Interviewer: The target is an Lrp/AsnC family transcriptional regulator from Euryarchaeota, with this sequence: MNEKDEYIIEKLLNNAKTPKTEIAKELGITEAAVRKRIKQMEDKGIILGYRAIVDWRKINRMNAFTGLDVNPENLLEVLNTLKEIEEVKAAYLTSGDHDILVEMICKDVDQLEEIHKRLAELPGVKRVCPSIVVSIAELK

The starting minibinder is: GKYEIKRVSDDEVEVTIDEEDFSKEVIIEALPEAKDILGVSMKDLLFSQRKKGKKQYLIVRVER

The two are predicted to dock like this:
Amino acid sequence: MNEKDEYIIEKLLNNAKTPKTEIAKELGITEAAVRKRIKQMEDKGIILGYRAIVDWRKINRMNAFTGLDVNPENLLEVLNTLKEIEEVKAAYLTSGDHDILVEMICKDVDQLEEIHKRLAELPGVKRVCPSIVVSIAELK
Amino acid sequence: GKYEIKRVSDDEVEVTIDEEDFSKEVIIEALPEAKDILGVSMKDLLFSQRKKGKKQYLIVRVER
């Protein structure tokens, strides 16, 4: 990955809607070249996707980041289960206090508790530690 | 290193880890390599783990 690709990533990090014409002008290349580089980074799995950052409370949804402590023997099977749960939007394999950090968007607290109960019952899941988002401080 | 990784078909990678080296950290290290070999997104992968004798096996397969 080169300097131009890193620049593009930084612009998208700050604002994914930054016009590609603006990025192209700043880099001294064509807009088509910017699009090609972005596509290549998507195809290589460098850019994993795009999602809006939403204050879910304003549309009557719940957002939680739930920590899971999981036996290593069951880690990948837990990921399989998380993949099947529509409300789970990402799973982060982390170091520190938890093994997996699960990002969820649920319609209400009952749905969230249902999912937490299901996860707690999975083989090898030792703890389910919810952190419910009560507000977002958009710092950028 | 701490694991061996082998593409067993167009859609499947097998990671072999000696039991003495088996840990979350080794799984986290091996998983991106398996994904890169298969050239697909994590969301298109299925996983299984099994232990046989003194070895742990991670099976990473493309879900088609």
């Amino acid at each position: 990955m080169n300097e131009k690709d890193e620049y593009i990533i930084e612009k998208l990090l700050n604002n994914a809607k930054t016009p590609k014409t603006e990025i192209a002008k700043e880099l001294g290349i064509t807009e088509a070249a910017v699009r090609k580089r972005i596509k290549q980074m998507e195809d290589k799995g460098i850019i994993l996707g795009y999602r809006a950052i939403v204050d879910w409370r304003k549309i009557n949804r719940m957002n939680a980041f739930t920590g899971l402590d999981v036996n290593p023997e069951n880690l990948l099977e837990v990921l399989n289960t998380l993949k099947e749960i529509e409300e789970v939007k990402a799973a982060y394999l982390t170091s520190g206090d938890h093994d997996i950090l699960v990002e969820m968007i649920c319609k209400d607290v009952d749905q969230l508790e249902e999912i937490h109960k299901r996860l707690a019952e999975l083989p090898g899941v030792k703890r389910v530690c919810p952190s419910i988002v009560v507000s977002i401080a958009e710092l950028k | 290193g701490k694991y061996e990784i082998k593409r067993v078909s167009d859609d499947e990678v097998e990671v072999t880890i000696d039991e003495e080296d088996f840990s979350k950290e080794v799984i986290i290290e091996a998983l991106p390599e398996a994904k890169d070999i298969l050239g697909v997104s994590m969301k298109d992968l299925l996983f299984s783990q099994r232990k046989k004798g003194k070895k742990q096996y991670l099976i990473v397969r493309v879900e088609r």

All structures and outcomes here are computed predictions, with no binding measurements behind them.

What does M42L do, in a binder loop?

Designer: Predicted binding is weaker. Binder Met42 has no steady target contact, and leucine only grazes target Lys83. Elsewhere, binder Lys24 gains a hydrogen bond to the target's His98 backbone, but binder Ile28 leaves target Leu93 and binder Gln49 loses its bond to the target's Leu75 backbone. The branched side chain may shift how the binder sits. The starting design remains the baseline.

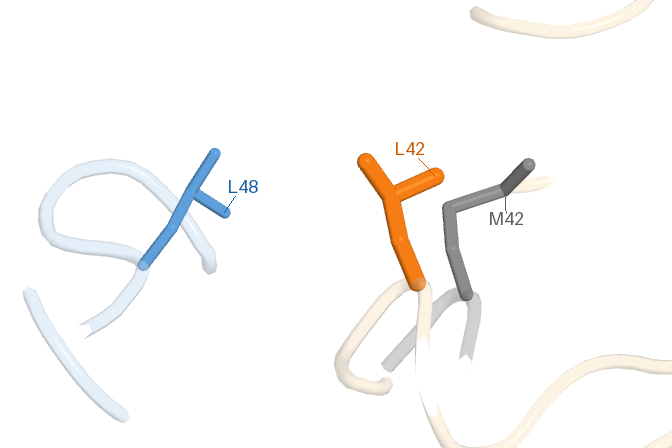
M42L is shown with target Leu48, with the old side chain gray, the new one orange and the target blue. Throughout, dashed lines are the polar contacts of just the one model drawn; a bond that most other predictions lack is treated as absent in the text.

Interviewer: And F22Y in a loop, together with K24H in helix 1?

Designer: That variant is predicted to bind worse. Tyrosine rests on target Pro72 and Glu73 as phenylalanine does. Histidine keeps the hydrogen bond to the target's Thr94 backbone but loses the salt bridge to target Asp99. Histidine is mostly neutral, so the missing charge is a plausible cause, though neither mutation is isolated.

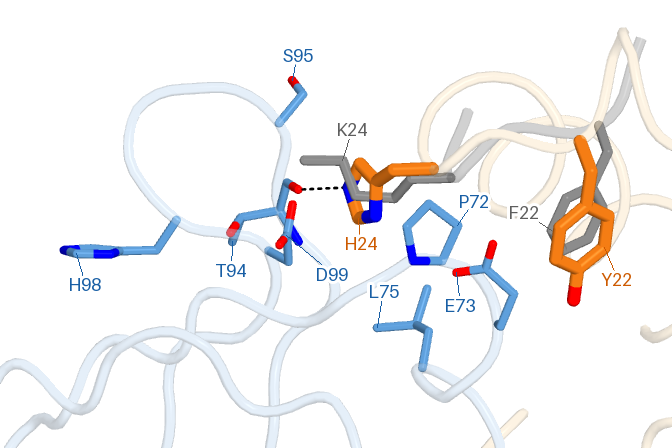
F22Y and K24H appear with target residues including Pro72, Glu73, Thr94 and Asp99.

Interviewer: What about K35L, in helix 1?

Designer: Predicted binding is reduced. The lysine brushes target Gly45 and Leu48, whereas leucine finds no steady partner. Binder Ile28 also loses target Leu93, and binder Glu63 loses its salt bridge to target Lys83. A hydrophobic side chain seems to have nothing to bury itself against here.

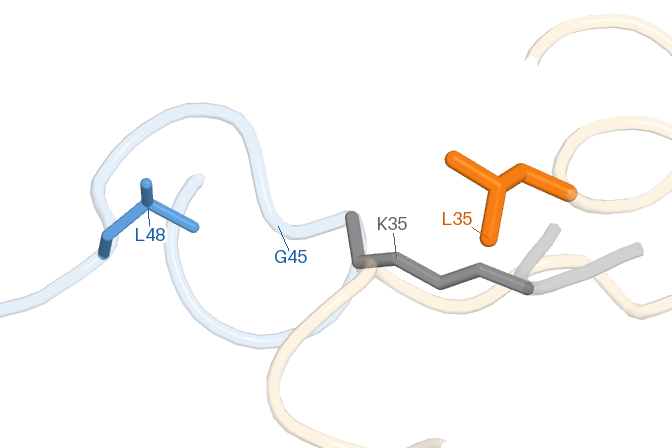
K35L is shown with target Gly45 and Leu48.

Interviewer: How does F47E, in strand 3, fare?

Designer: Predicted binding is far weaker. In the baseline, binder Phe47 lies against Leu76, Leu79 and Asn80 of a target helix, and its backbone hydrogen-bonds to that asparagine. With glutamate, the binder cannot be placed reliably. Replacing a broad nonpolar ring with a charge beside leucines is probably very costly.

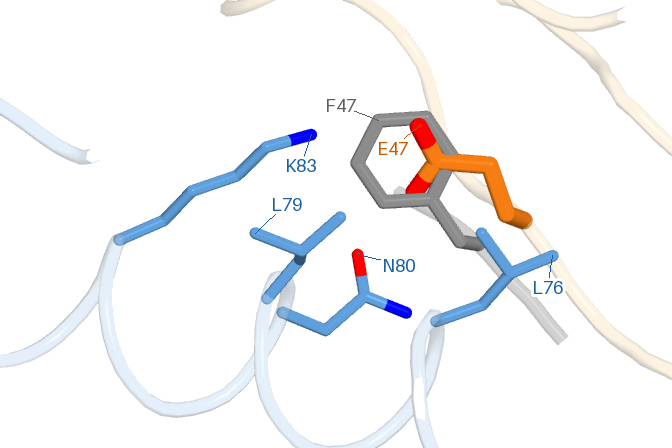
F47E appears with target Leu76, Leu79, Asn80 and Lys83.

Interviewer: What happens with I27K, in helix 1?

Designer: It is predicted to bind much worse. Binder Ile27 nestles against target Pro72, Leu75 and Leu76, while the lysine variant has no trustworthy bound arrangement. The likely explanation is that this nonpolar patch cannot compensate a charged group for leaving water.

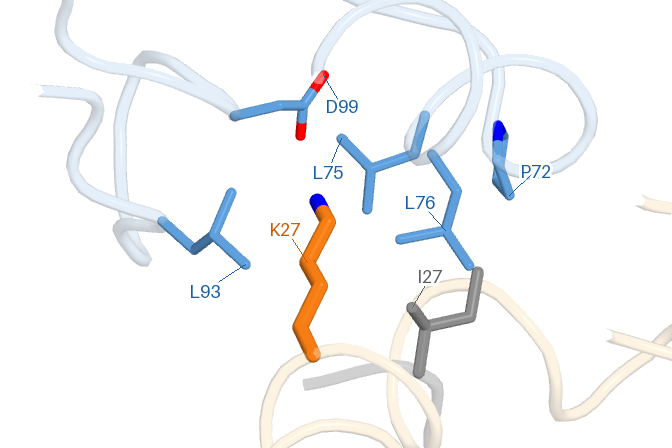
I27K is laid onto the earlier design's pose, with target Pro72, Leu75, Leu76, Leu93 and Asp99.

Interviewer: Suppose K24L is paired with E63D, in a loop near the binder's end.

Designer: The pair weakens predicted binding. Aspartate keeps the salt bridge to target Lys83 and no longer sits close to the like charge of target Glu84. Leucine contacts target Pro72, Leu75 and Asp99, but gives up the Asp99 salt bridge and the hydrogen bond to the target's Thr94 backbone. As with histidine, this suggests that lysine's charge matters, although each variant carries a second mutation.

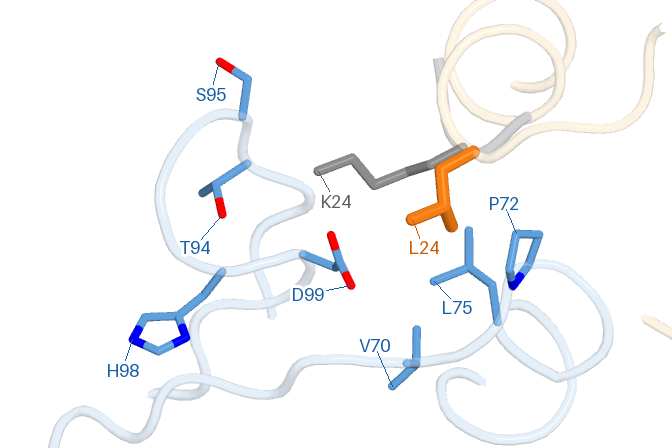
K24L is shown with target residues including Pro72, Leu75, Thr94 and Asp99.

Interviewer: What does K35R do?

Designer: Predicted binding is essentially unchanged, and the baseline stays. Arginine loses the light touch on target Gly45 and Leu48, just as leucine does, so that touch seems dispensable. Keeping a positive, water-friendly side chain may matter more.

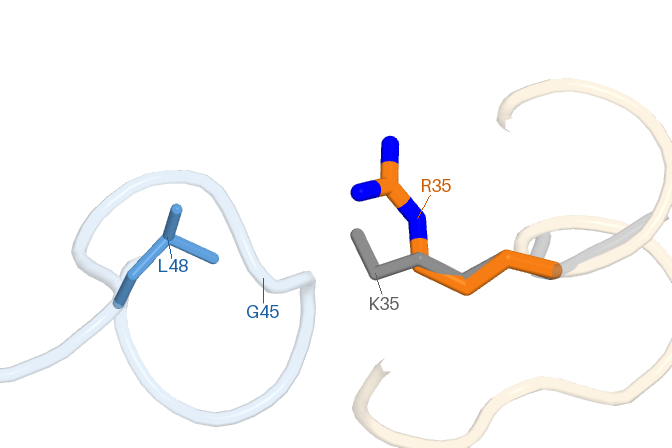
K35R appears with target Gly45 and Leu48.

Interviewer: And I28Y, in helix 1?

Designer: Predicted binding is stronger, and this variant becomes the baseline. Isoleucine leans only on target Leu93. Tyrosine keeps that contact, reaches target Leu75 and hydrogen-bonds to the target's Asp99 backbone. A ring tipped with a hydroxyl appears to suit a spot where leucines border available backbone. Binder Lys24 also gains target Leu75, though binder Ile27 loses its packing against target Leu75 and Leu76.

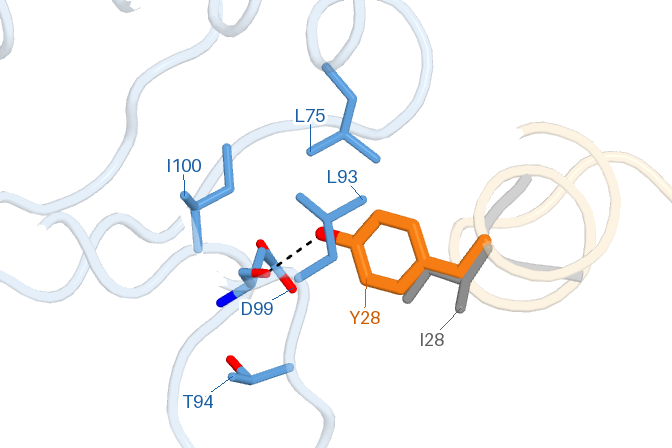
I28Y is shown with target Leu75, Leu93, Thr94, Asp99 and Ile100.

Interviewer: What comes of reversing a loop charge with E20K?

Designer: Predicted binding stays about the same, so the mutation is not kept. Neither side chain contacts the target steadily, which probably explains the tolerance.

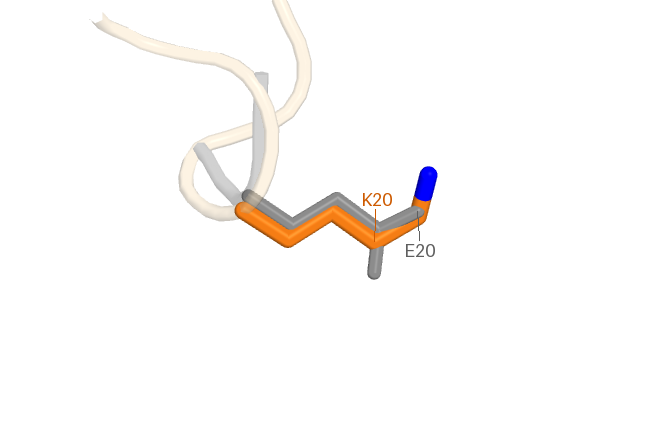
E20K is shown with no target residue close enough to draw.

Interviewer: How about S23D, just before helix 1?

Designer: This variant is predicted to bind worse. Serine and aspartate both merely skim target Pro72, while target Leu75 trades its contact with binder Lys24 for one with binder Ile27. These small shifts do not clearly explain the loss.

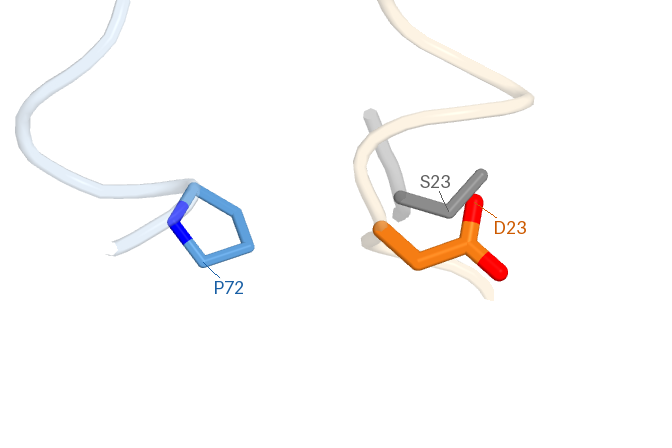
S23D appears with target Pro72.

Interviewer: What about F22N with Y28T?

Designer: Predicted binding is greatly reduced. Binder Phe22 covers target Pro72 and Glu73, but asparagine hardly reaches the proline. Threonine retains target Leu93 while losing target Leu75 and the bond to the target's Asp99 backbone. Binder Ile27 regains target Leu75 and Leu76, yet removing both rings presumably leaves too little surface engaged. Their separate shares are unknown.

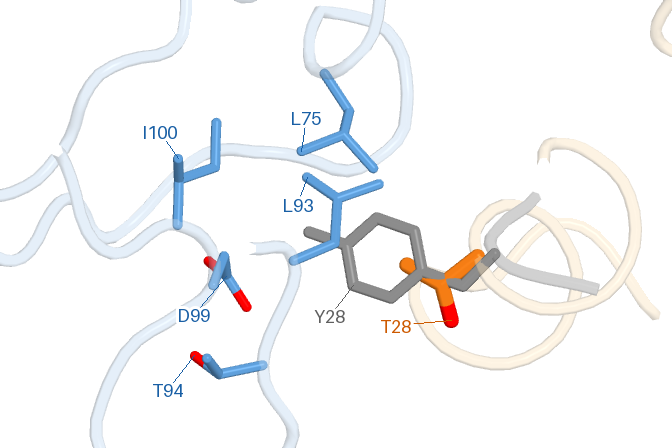
Y28T is shown with target Leu75, Leu93, Thr94, Asp99 and Ile100.

Interviewer: And K35M combined with L58W, which sits in strand 4?

Designer: The combination is predicted to bind far worse. Methionine loses lysine's faint contact with target Leu48, and tryptophan meets target Leu76 as leucine does. Binder Lys24 and Tyr28 both lose target Leu75, and the tyrosine's hydrogen bond moves along the target backbone from Asp99 to Thr94. Binder Ile27 and Met42 pick up target Leu75 and Leu93, respectively. Tryptophan's bulk may force this rearrangement, but losing the charge at binder position 35 could also contribute.

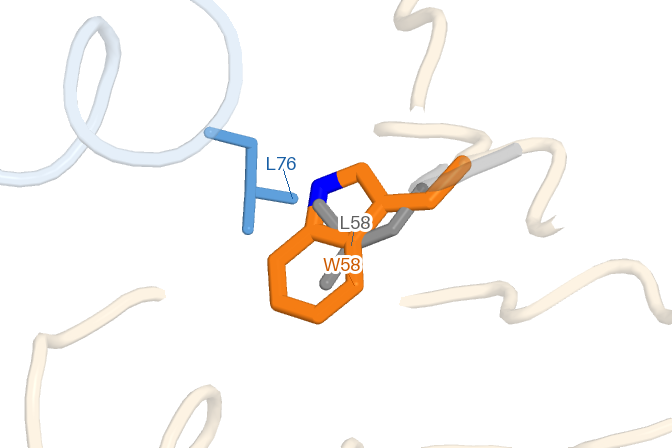
L58W appears with target Leu76.

Interviewer: What do E29A, in helix 1, and L58V do together?

Designer: Predicted binding is improved, and both join I28Y in the baseline. Binder position 29 has no steady target contact before or after, and valine touches target Leu76 more lightly than leucine. The gains lie elsewhere: binder Lys24 bonds to the target's His98 backbone, binder Ile27 regains target Leu76, and binder Gln49 meets target Asn74, though binder Phe47 stops packing against target Asn80. A smaller side chain may let its neighbours settle onto the target, but E29A could share the credit.

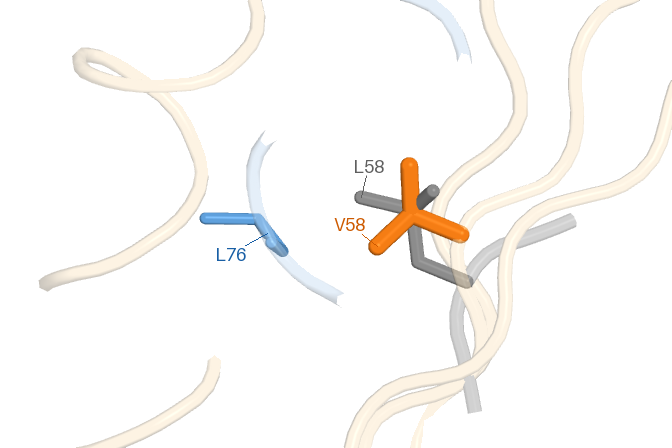
L58V is shown with target Leu76.

Interviewer: What if M42L comes with V58L?

Designer: Predicted binding is weaker. Binder position 42 swaps a glancing contact with target Leu79 for one with target Lys83, and binder Leu58 again presses on target Leu76. Binder Gln49 loses target Asn74 and its backbone bond to target Glu77, while gaining a bond to the target's Glu73 backbone. This fits a preference for valine, but M42L is unfavorable alone in the starting design and might explain the result.

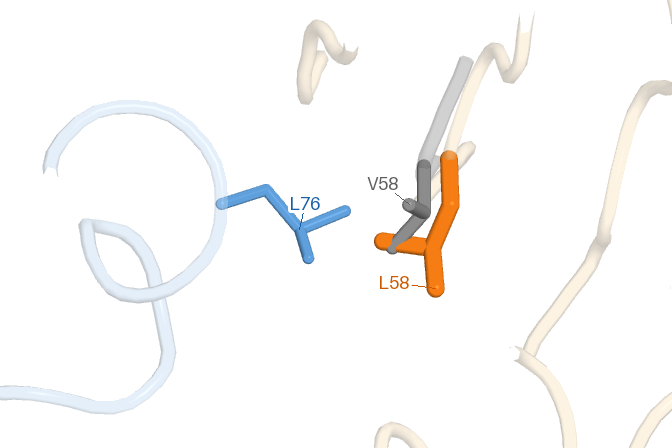
V58L appears with target Leu76.

Interviewer: How does L46I, in strand 3, turn out?

Designer: It reduces predicted binding. Leucine sits against target Asn80, whereas isoleucine only brushes that residue and target Lys83. Binder Phe47 and Val58 gain packing against target Asn80 and Leu76, but binder Lys24, Ile27 and Gln49 lose target His98, Pro72 and Asn74, respectively. Branching closer to the backbone may tilt the binder.

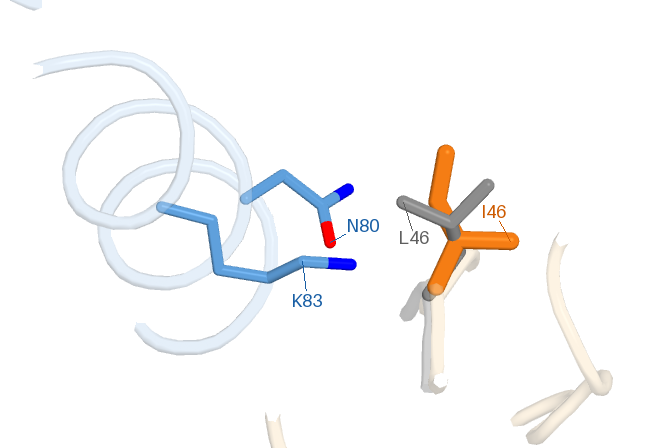
L46I is shown with target Asn80 and Lys83.

Interviewer: And D18E in strand 2, with L31V in helix 1?

Designer: That variant is predicted to bind worse, so the baseline stands. Neither acid at binder position 18 contacts the target steadily, and valine keeps leucine's contact with target Leu76. The surrounding contacts shift just as they do with L46I. The shorter side chain may alter how the helix sits, though D18E cannot be ruled out.

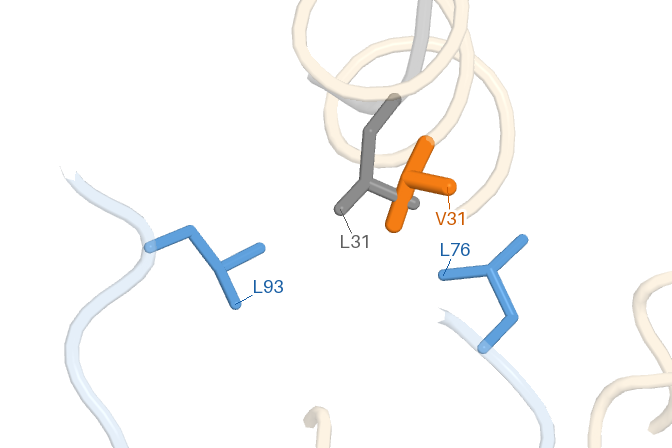
L31V appears with target Leu76 and Leu93.

Interviewer: Which design comes out best overall?

Designer: The one carrying I28Y, E29A and L58V. It is predicted to bind far better than the start, with a confidently modelled interface. Its sequence is: GKYEIKRVSDDEVEVTIDEEDFSKEVIYAALPEAKDILGVSMKDLLFSQRKKGKKQYVIVRVER

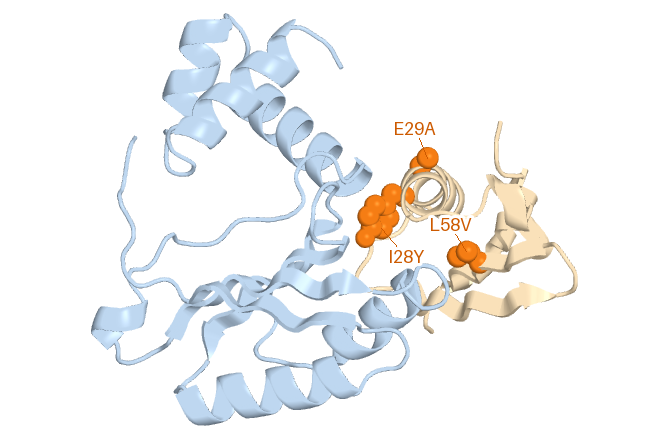
The final complex shows the target in pale blue and the binder in pale orange, with the side chains from I28Y, E29A and L58V as orange spheres.

Interviewer: What does this target want from a binder?

Designer: The predictions favor nonpolar cover for target Pro72, Leu75, Leu76, Leu79 and Leu93. The binder supplies it with aromatic Phe22, Tyr28 and Phe47 and aliphatic Ile27 and Leu31.

Around that patch, they favor polar groups that reach the target's backbone and charges. Binder Tyr28 bonds to the backbone of target Asp99, while binder Lys24 pairs with that residue's charge and bonds to the target backbone at Thr94 and His98. Binder Gln49 bonds to the target backbone at Pro72 and from Leu75 to Glu77. The binder's own backbone at Lys43, Leu45 and Phe47 holds target Lys83 and Asn80, helped by an acid at binder position 63 and leucine at 46.

They also favor methionine at binder position 42, a positive side chain at 35 and, as a pair, alanine at 29 with valine at 58. They argue most strongly against a charge at binder position 27 or 47, and also against aspartate at 23. With less certainty, because the mutations come in pairs, they disfavor neutralizing binder Lys24, removing the rings at 22 and 28, shortening Leu31 or adding bulk at 58.